Predicted effects of sequence changes in a nanobody (VHH) against a nucleoside-diphosphate kinase

The target is a nucleoside-diphosphate kinase from an unclassified member of the Bacillota.

Target sequence: MASRTFIMLKPDAIEKSLENEILAFFKDYGIEVVRWKTVTVDEPLIMSHYQEIIDRLNLPDFPNRIRAYFVGKTVRIFEMESKENNVVAKVRELIGTTDPSKAGADTIRGKYSNDSMELAKQQERLVHNLIHASDSDENAYKEIELWFK

Starting nanobody, with both chains numbered sequentially from the first residue shown: DVQLVESGGGLVQAGGSLRVSCAASGRTFFIERMGWFRQAPGKEREFVAAILFLGNLTYYADSVKGRFTISRDSAKNTVYLQMNSLKPEDTAVYYCAAGLEGNRRLAPKLEGYDYWGQGTQVTVSS

Co-folded model of the target and the binder:
Amino acid sequence: MASRTFIMLKPDAIEKSLENEILAFFKDYGIEVVRWKTVTVDEPLIMSHYQEIIDRLNLPDFPNRIRAYFVGKTVRIFEMESKENNVVAKVRELIGTTDPSKAGADTIRGKYSNDSMELAKQQERLVHNLIHASDSDENAYKEIELWFK
Amino acid sequence: DVQLVESGGGLVQAGGSLRVSCAASGRTFFIERMGWFRQAPGKEREFVAAILFLGNLTYYADSVKGRFTISRDSAKNTVYLQMNSLKPEDTAVYYCAAGLEGNRRLAPKLEGYDYWGQGTQVTVSS
């Protein structure tokens, strides 16, 4: 049985026209695209996507930083599959750590992002790290349902 | 908010060639797939060819494979169907369609397309 995960190319990846480069990364590992859409992000959608993190962090400015990064911007969303059972974990390995300045050079974030959490903190914004990937099978299911409904 | 306009249809002798085109206008940035369908008198609309914009992957009905080629010019938001070795059975109204979701399984399915053109007549005489 094929395993599935969700990824989203964030506005910075779209603005840099990195779609083909990033998707080629996954194809080299037998991770294929099932379906995709281009989406203009509205506030209810992105707040639903981030709701658990918003609640957990409980930081007053975090929702504003989400709005600034996403609302009104273009993203591309993908449901991905692999014949292997581990696609959620494998995709997260391939994208690298949240802070691109600490991501390995062989990862998407390490190769294509010049940002850092240190710089983002100085500029009072979210780090621009190109791509979101689901962190669990449960969240992959929820995120696919949210974004493709 | 997306409009599709076909052109290039006409009358052609069997064995001949014809190219039809479909220009998209409006909110074209969100189109991920375009295709061609056809409908002969008294028959249901059937799949001919499709192109997925991610990777420009193409799909063809068995009846046209090797004879028809779908291509696109993304700068002009236009797709083309080059029809070679035409047969009288290719006679139909050819419809352009566009879909907002990229999905290989939707490429041949009528219900997978969100916008349709008015059609262009192709007539192949014996």

Both the structures and the effects on binding described here are computed estimates, and none has been tested by experiment.

Computed E101V vs. the parent sequence, here the starting nanobody; strongly negative for binding. Glu101 lies in CDR3, where it forms a salt bridge with the target's Arg35 and rests against Lys37. The model finds no reliable placement for the variant. Valine is uncharged and cannot pair with Arg35, which probably accounts for much of the loss. The parent sequence is unchanged.

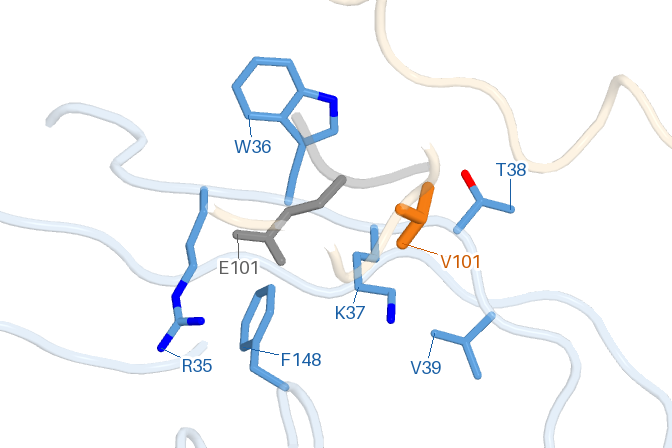
Close-up of E101V laid onto the earlier design's pose, with the old side chain gray, the new one orange, and the target's Arg35, Trp36, Lys37, Thr38, Val39 and Phe148 blue. Each close-up shows one of several predicted models, with close polar atoms joined by dashes; the discussion ignores those that don't recur across predictions.

Think of F30Y, E32Q and E101I together as a large predicted downgrade to binding. In CDR1 of the parent sequence, Phe30 sits against the target's Thr38, while Glu32 hydrogen-bonds to Trp36 and Thr38, lies against Trp36 and forms a salt bridge with Arg76. In CDR3, Glu101 pairs with Arg35. The variant has no dependable modeled pose. Two of the three changes remove a negative charge facing a target arginine, a likely handicap, though the individual contributions cannot be separated. The parent sequence stays.

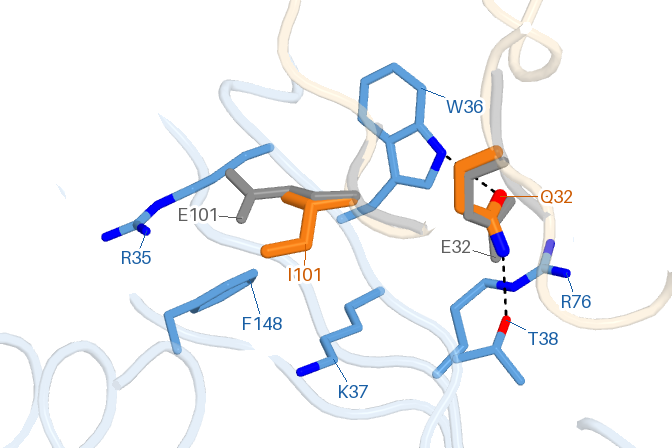
Close-up of E32Q and E101I, with the target's Arg35, Trp36, Lys37, Thr38, Arg76 and Phe148.

E101A / the target, as predicted: strongly unfavorable. This variant returns to Glu101 alone, with its salt bridge to Arg35 and its contact with Lys37. Alanine is smaller than valine and equally uncharged, and again the model cannot settle on a binding pose. The shared feature of the two single changes is the missing carboxylate, so charge is the likelier issue than side-chain bulk. The parent sequence is retained.

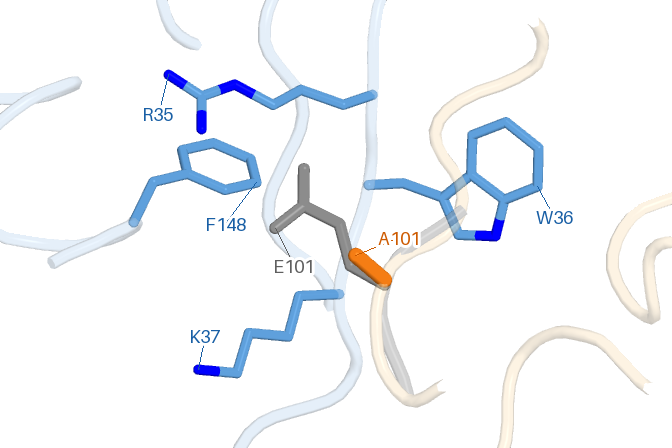
Close-up of E101A, with the target's Arg35, Trp36, Lys37 and Phe148.

Computed E32P vs. the parent sequence; strongly negative for binding. Glu32 in CDR1 provides hydrogen bonds to the target's Trp36 and Thr38, contact with the Trp36 side chain and a salt bridge with Arg76. No trustworthy pose emerges with proline. Proline has neither the charge nor the polar side chain needed to replace these interactions, which plausibly explains the result. The change is not carried forward.

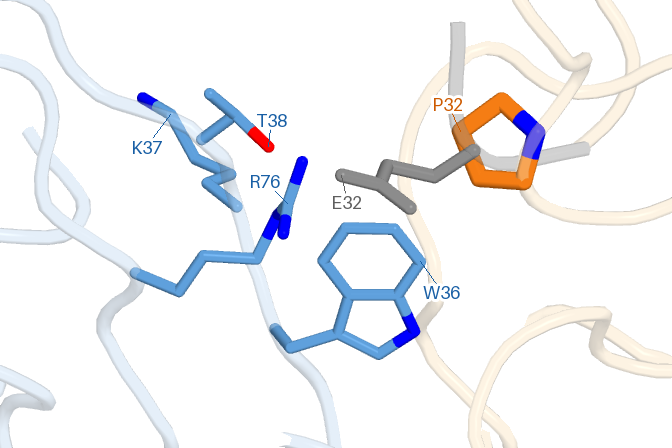
Close-up of E32P, with the target's Trp36, Lys37, Thr38 and Arg76.

Think of L52I, L54Y and L100A together as a large predicted downgrade to binding. Leu52 and Leu54, both in CDR2, rest against the target's Trp36; Leu100 in CDR3 makes only marginal contact with Trp36 and Lys37. The modeled variant has no well-defined pose. The changes alter the shape, size or polarity of apolar side chains around Trp36, which may disturb the fit, but the responsible change is not identified. The parent sequence remains as it was.

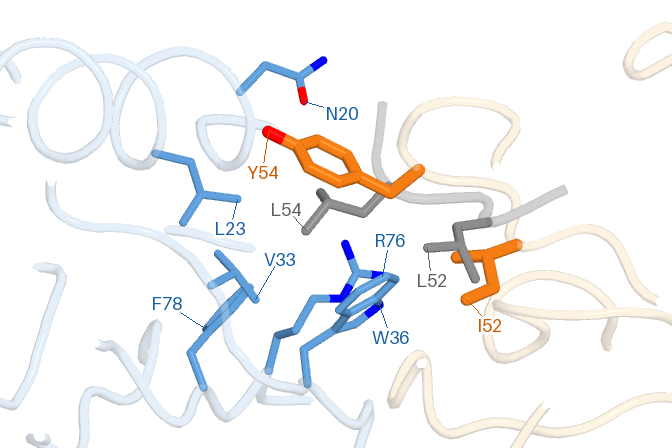
Close-up of L54Y and L52I, with the target's Asn20, Leu23, Val33, Trp36, Arg76 and Phe78.

F30H, L54F and G102N / the target, as predicted: strongly unfavorable. Phe30 touches the target's Thr38, Leu54 touches Trp36, and Gly102 in CDR3 forms a backbone-to-backbone hydrogen bond with Trp36. The variant cannot be placed with confidence. Asparagine adds a side chain where glycine has none, so crowding near that hydrogen bond is one possible cause among three. None of the changes is kept.

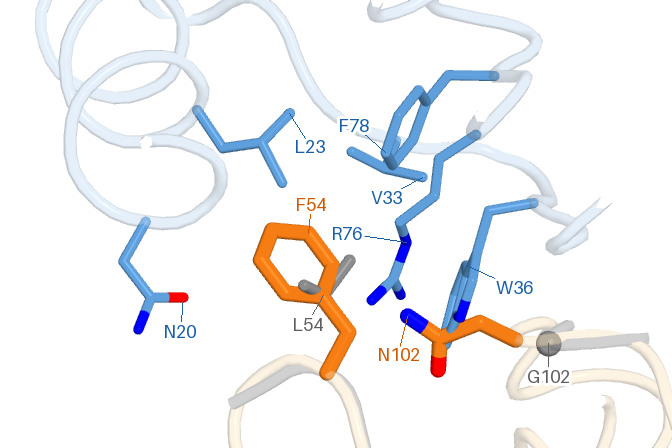
Close-up of L54F and G102N laid onto the earlier design's pose, with the target's Asn20, Leu23, Val33, Trp36, Arg76 and Phe78.

Computed E32N, E101V and N103S vs. the parent sequence; strongly negative for binding. Glu32 and Glu101 make salt bridges with the target's Arg76 and Arg35, respectively, and Asn103 in CDR3 also lies against Arg35. The model gives no convincing pose for the variant. Both acidic side chains are lost at once, and E101V is already predicted to be damaging alone; the effects of E32N and N103S remain unresolved. The parent sequence is unchanged.

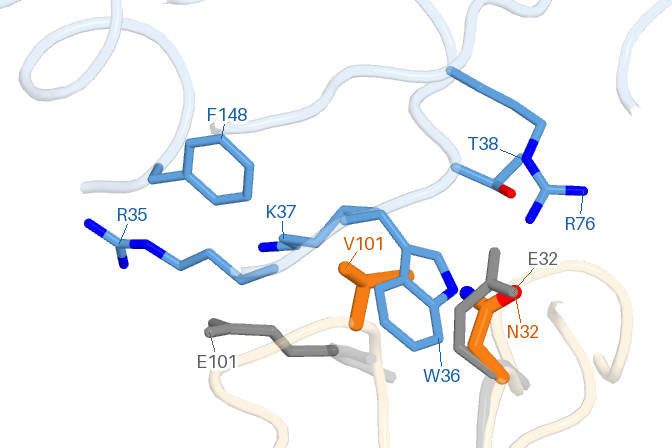
Close-up of E32N and E101V laid onto the earlier design's pose, with the target's Arg35, Trp36, Lys37, Thr38, Arg76 and Phe148.

Think of G99S as a predicted upgrade to binding. Residue 99 is in CDR3 and has no lasting contact with the target, either as glycine or as serine. The contacts therefore do not explain the gain. Serine is generally less flexible than glycine, so a steadier loop is a possible but unproven reason. G99S is carried forward, and the variant becomes the parent sequence.

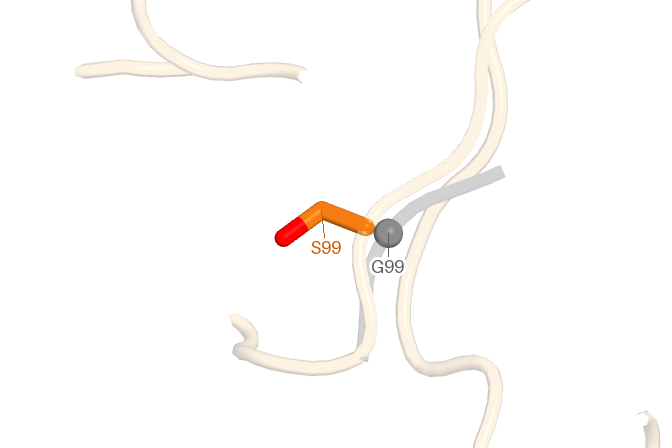
Close-up of G99S, where no target residue is close enough to be drawn.

L52V, L54F and R105I / the target, as predicted: strongly unfavorable. In the new parent sequence, Leu52 lies against the target's Trp36, and Leu54 reaches Leu23, Val33 and Trp36. Arg105 in CDR3 is near the target's Arg4, a like charge. Isoleucine removes that repulsion, yet the variant has no reliable pose. Any benefit at 105 is evidently not enough to offset the rest, and the altered CDR2 side chains may fit less well. The parent sequence keeps all three original residues.

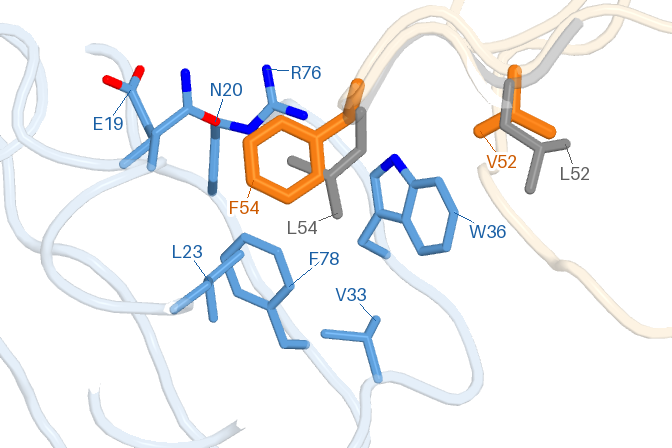
Close-up of L54F and L52V, with the target's Glu19, Asn20, Leu23, Val33, Trp36, Arg76 and Phe78.

Computed G55L, N56R and R104V vs. the parent sequence; positive for binding. Gly55 and Asn56 in CDR2 have no steady target contact, whereas Leu55 now rests against the target's Trp36 and Arg56 comes marginally close to Asn20. In CDR3, Arg104 gives up a side-chain hydrogen bond to the backbone of Val33; Val104 instead has a backbone-to-backbone hydrogen bond with Val34 and touches its side chain. Leu54 also gains contact with Phe78, while Glu32 loses its salt bridge with Arg76. Added apolar contact is a reasonable explanation, but the three changes are not separated. All three are carried forward.

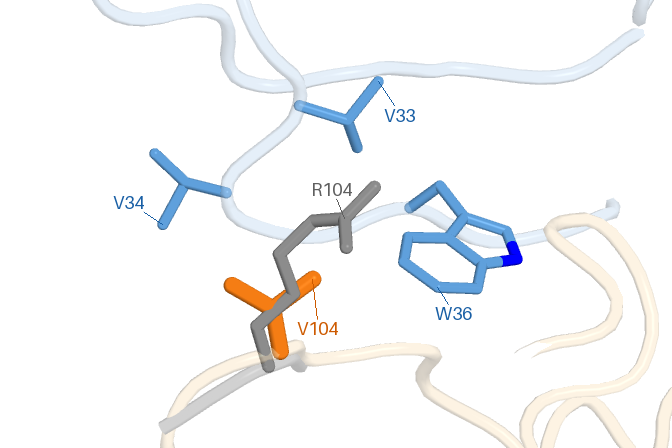
Close-up of R104V, with the target's Val33, Val34 and Trp36.

Think of E32Y, L52T and L100I together as a large predicted downgrade to binding. In the parent sequence, Glu32 hydrogen-bonds to the target's Trp36 and Thr38, including the backbone of Thr38, and lies against Trp36. Leu52 also meets Trp36, with Leu100 at the margin. The variant lacks a dependable pose. Tyrosine is uncharged and much larger than glutamate, and threonine is more polar than leucine; either could contribute. The parent sequence stands.

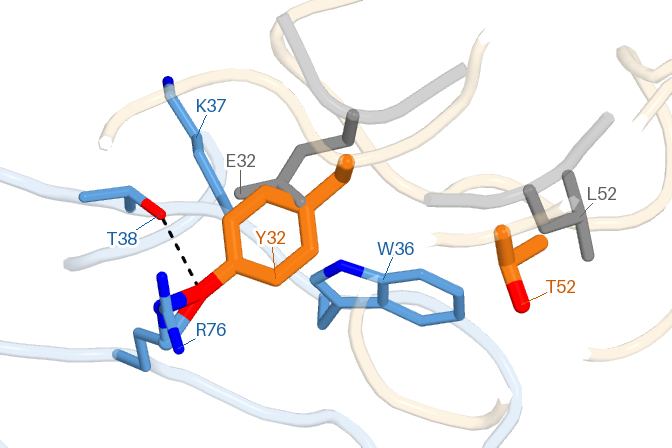
Close-up of E32Y and L52T, with the target's Trp36, Lys37, Thr38 and Arg76.

L55K, R56H and G102L / the target, as predicted: strongly unfavorable. Leu55 rests against the target's Trp36, Arg56 makes a slight contact with Asn20, and Gly102 holds its backbone hydrogen bond with Trp36. The model does not produce a confident placement. Lysine puts a charge where an apolar side chain meets Trp36, and leucine adds bulk at a glycine; both are plausible faults, not isolated ones. No change is adopted.

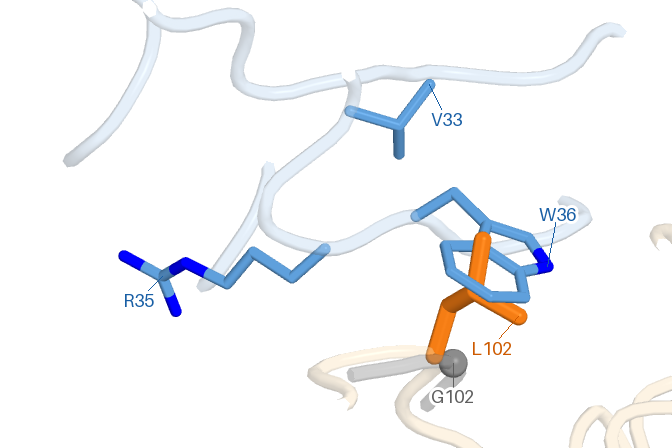
Close-up of G102L laid onto the earlier design's pose, with the target's Val33, Arg35 and Trp36.

Computed L54F, R56L and L100E vs. the parent sequence; strongly negative for binding. Here the variant does keep a modeled interface. Phe54 retains the contacts of Leu54 with the target's Glu19, Leu23, Trp36 and Phe78 and adds Arg76. Leu56 loses the slight contact with Asn20, and Glu100 stays marginal to Trp36 and Lys37. Glu32 regains its salt bridge with Arg76 but loses its hydrogen bond to the backbone of Thr38. These modest shifts do not account for so large a loss. The parent sequence is retained.

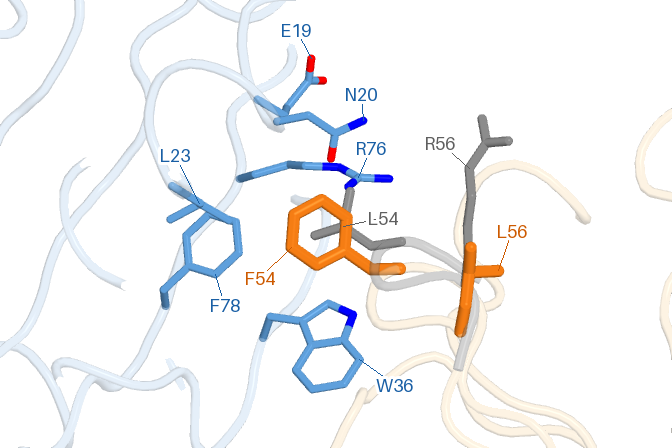
Close-up of L54F and R56L, with the target's Glu19, Asn20, Leu23, Trp36, Arg76 and Phe78.

Think of L57K as a predicted neutral change for binding. Position 57, at the CDR2 end, has no steady contact with the target before or after. The salt bridge between Glu32 and the target's Arg76 reappears in the model, but without a clear net benefit. A side chain away from the interface would be expected to matter little. L57K is not carried forward here.

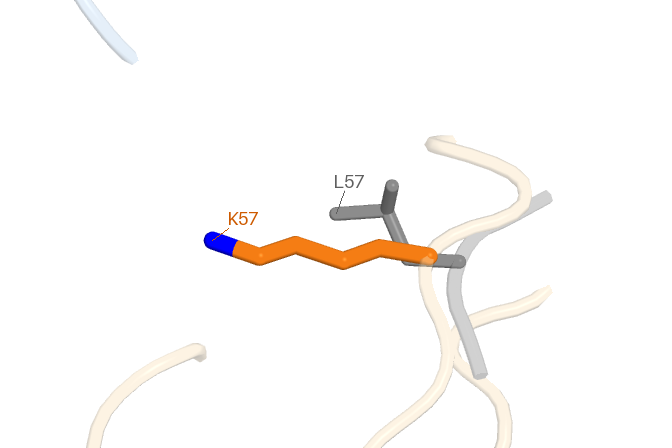
Close-up of L57K, where no target residue is close enough to be drawn.

R33Q, L57K and R105K / the target, as predicted: favorable. Residues 33, in CDR1, and 57 have no steady target contact in either form. Arg105 has a salt bridge with the target's Glu81 but sits near the like-charged Arg4; Lys105 loses the salt bridge and remains near Arg4. Val104 also loses its side-chain contact with Val34. The listed contacts do not explain the improvement. L57K alone is flat, which points toward R33Q, R105K or the combination. All three changes enter the parent sequence.

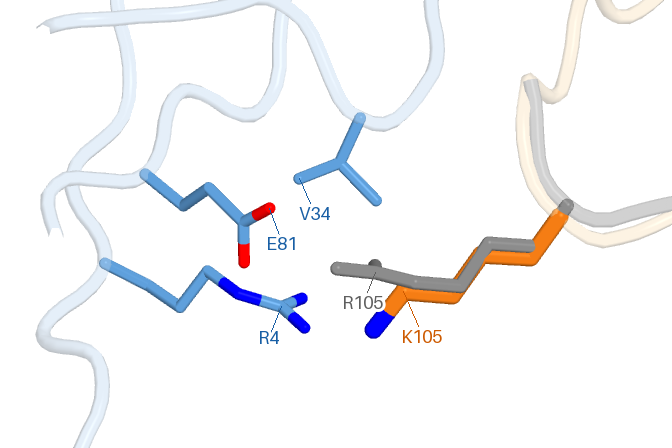
Close-up of R105K, with the target's Arg4, Val34 and Glu81.

Computed F30K, E32L and L52F vs. the parent sequence; strongly negative for binding. Lys30 has no steady contact, whereas Phe30 touches the target's Thr38. Leu32 lies against Trp36 and Lys37 but loses every hydrogen bond made by Glu32. Phe52 still meets Trp36. Elsewhere, Leu55 gains Val33 and Glu101 gains a salt bridge with Lys37, while Phe29 loses Thr38 and Thr74. The loss of polar interactions at 32 is a likely contributor, though the three changes are not separated. The parent sequence is unchanged.

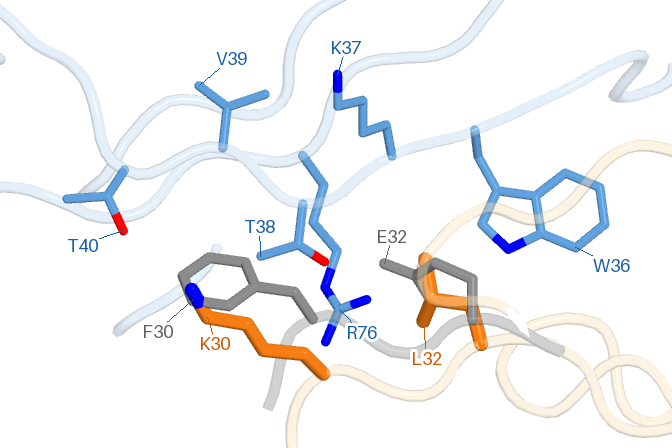
Close-up of E32L and F30K, with the target's Trp36, Lys37, Thr38, Val39, Thr40 and Arg76.

The best design overall is therefore the parent sequence carrying G99S, G55L, N56R, R104V, R33Q, L57K and R105K. It is predicted to bind far better than the starting nanobody.

Best design: DVQLVESGGGLVQAGGSLRVSCAASGRTFFIEQMGWFRQAPGKEREFVAAILFLLRKTYYADSVKGRFTISRDSAKNTVYLQMNSLKPEDTAVYYCAASLEGNVKLAPKLEGYDYWGQGTQVTVSS

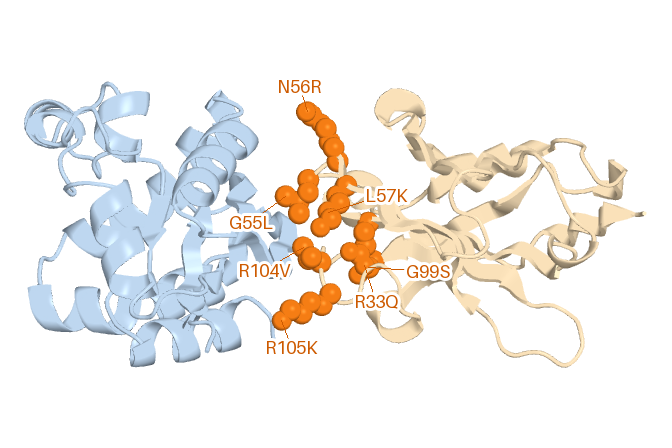
The whole final complex, with the target pale blue, the binder pale orange, and the side chains that differ from the start shown as orange spheres.

Taken together, the predictions favor a binder that combines an apolar surface around the target's Trp36 with acidic side chains near its basic residues. Glu101 has the clearest support: valine and alanine each fail alone, and isoleucine fails in combination, consistent with a need for negative charge beside Arg35 and Lys37. Glu32 serves Trp36 and Thr38; proline fails alone, while glutamine, asparagine, tyrosine and leucine fail only alongside other changes. Its salt bridge with Arg76 comes and goes in the models and seems less decisive.

In CDR2, leucine is favored at 52, 54 and 55. Substitutes at these positions appear only in losing combinations, so the preference is provisional, and Phe54 shows that keeping the contacts does not guarantee a good result. Phe30 and Gly102 are likewise best left alone, since every replacement tried falls in a losing group. Valine at 104 suits the strand near Val34, but its benefit is not isolated from that of Leu55 and Arg56. At 105, lysine appears in a winning group and isoleucine in a losing one, which leaves the role of charge near Arg4 open. Away from direct contact, Ser99 helps by itself and Lys57 is tolerated. The main things to avoid are losing the acid at 101 or 32, placing charge against Trp36, and adding a side chain at Gly102.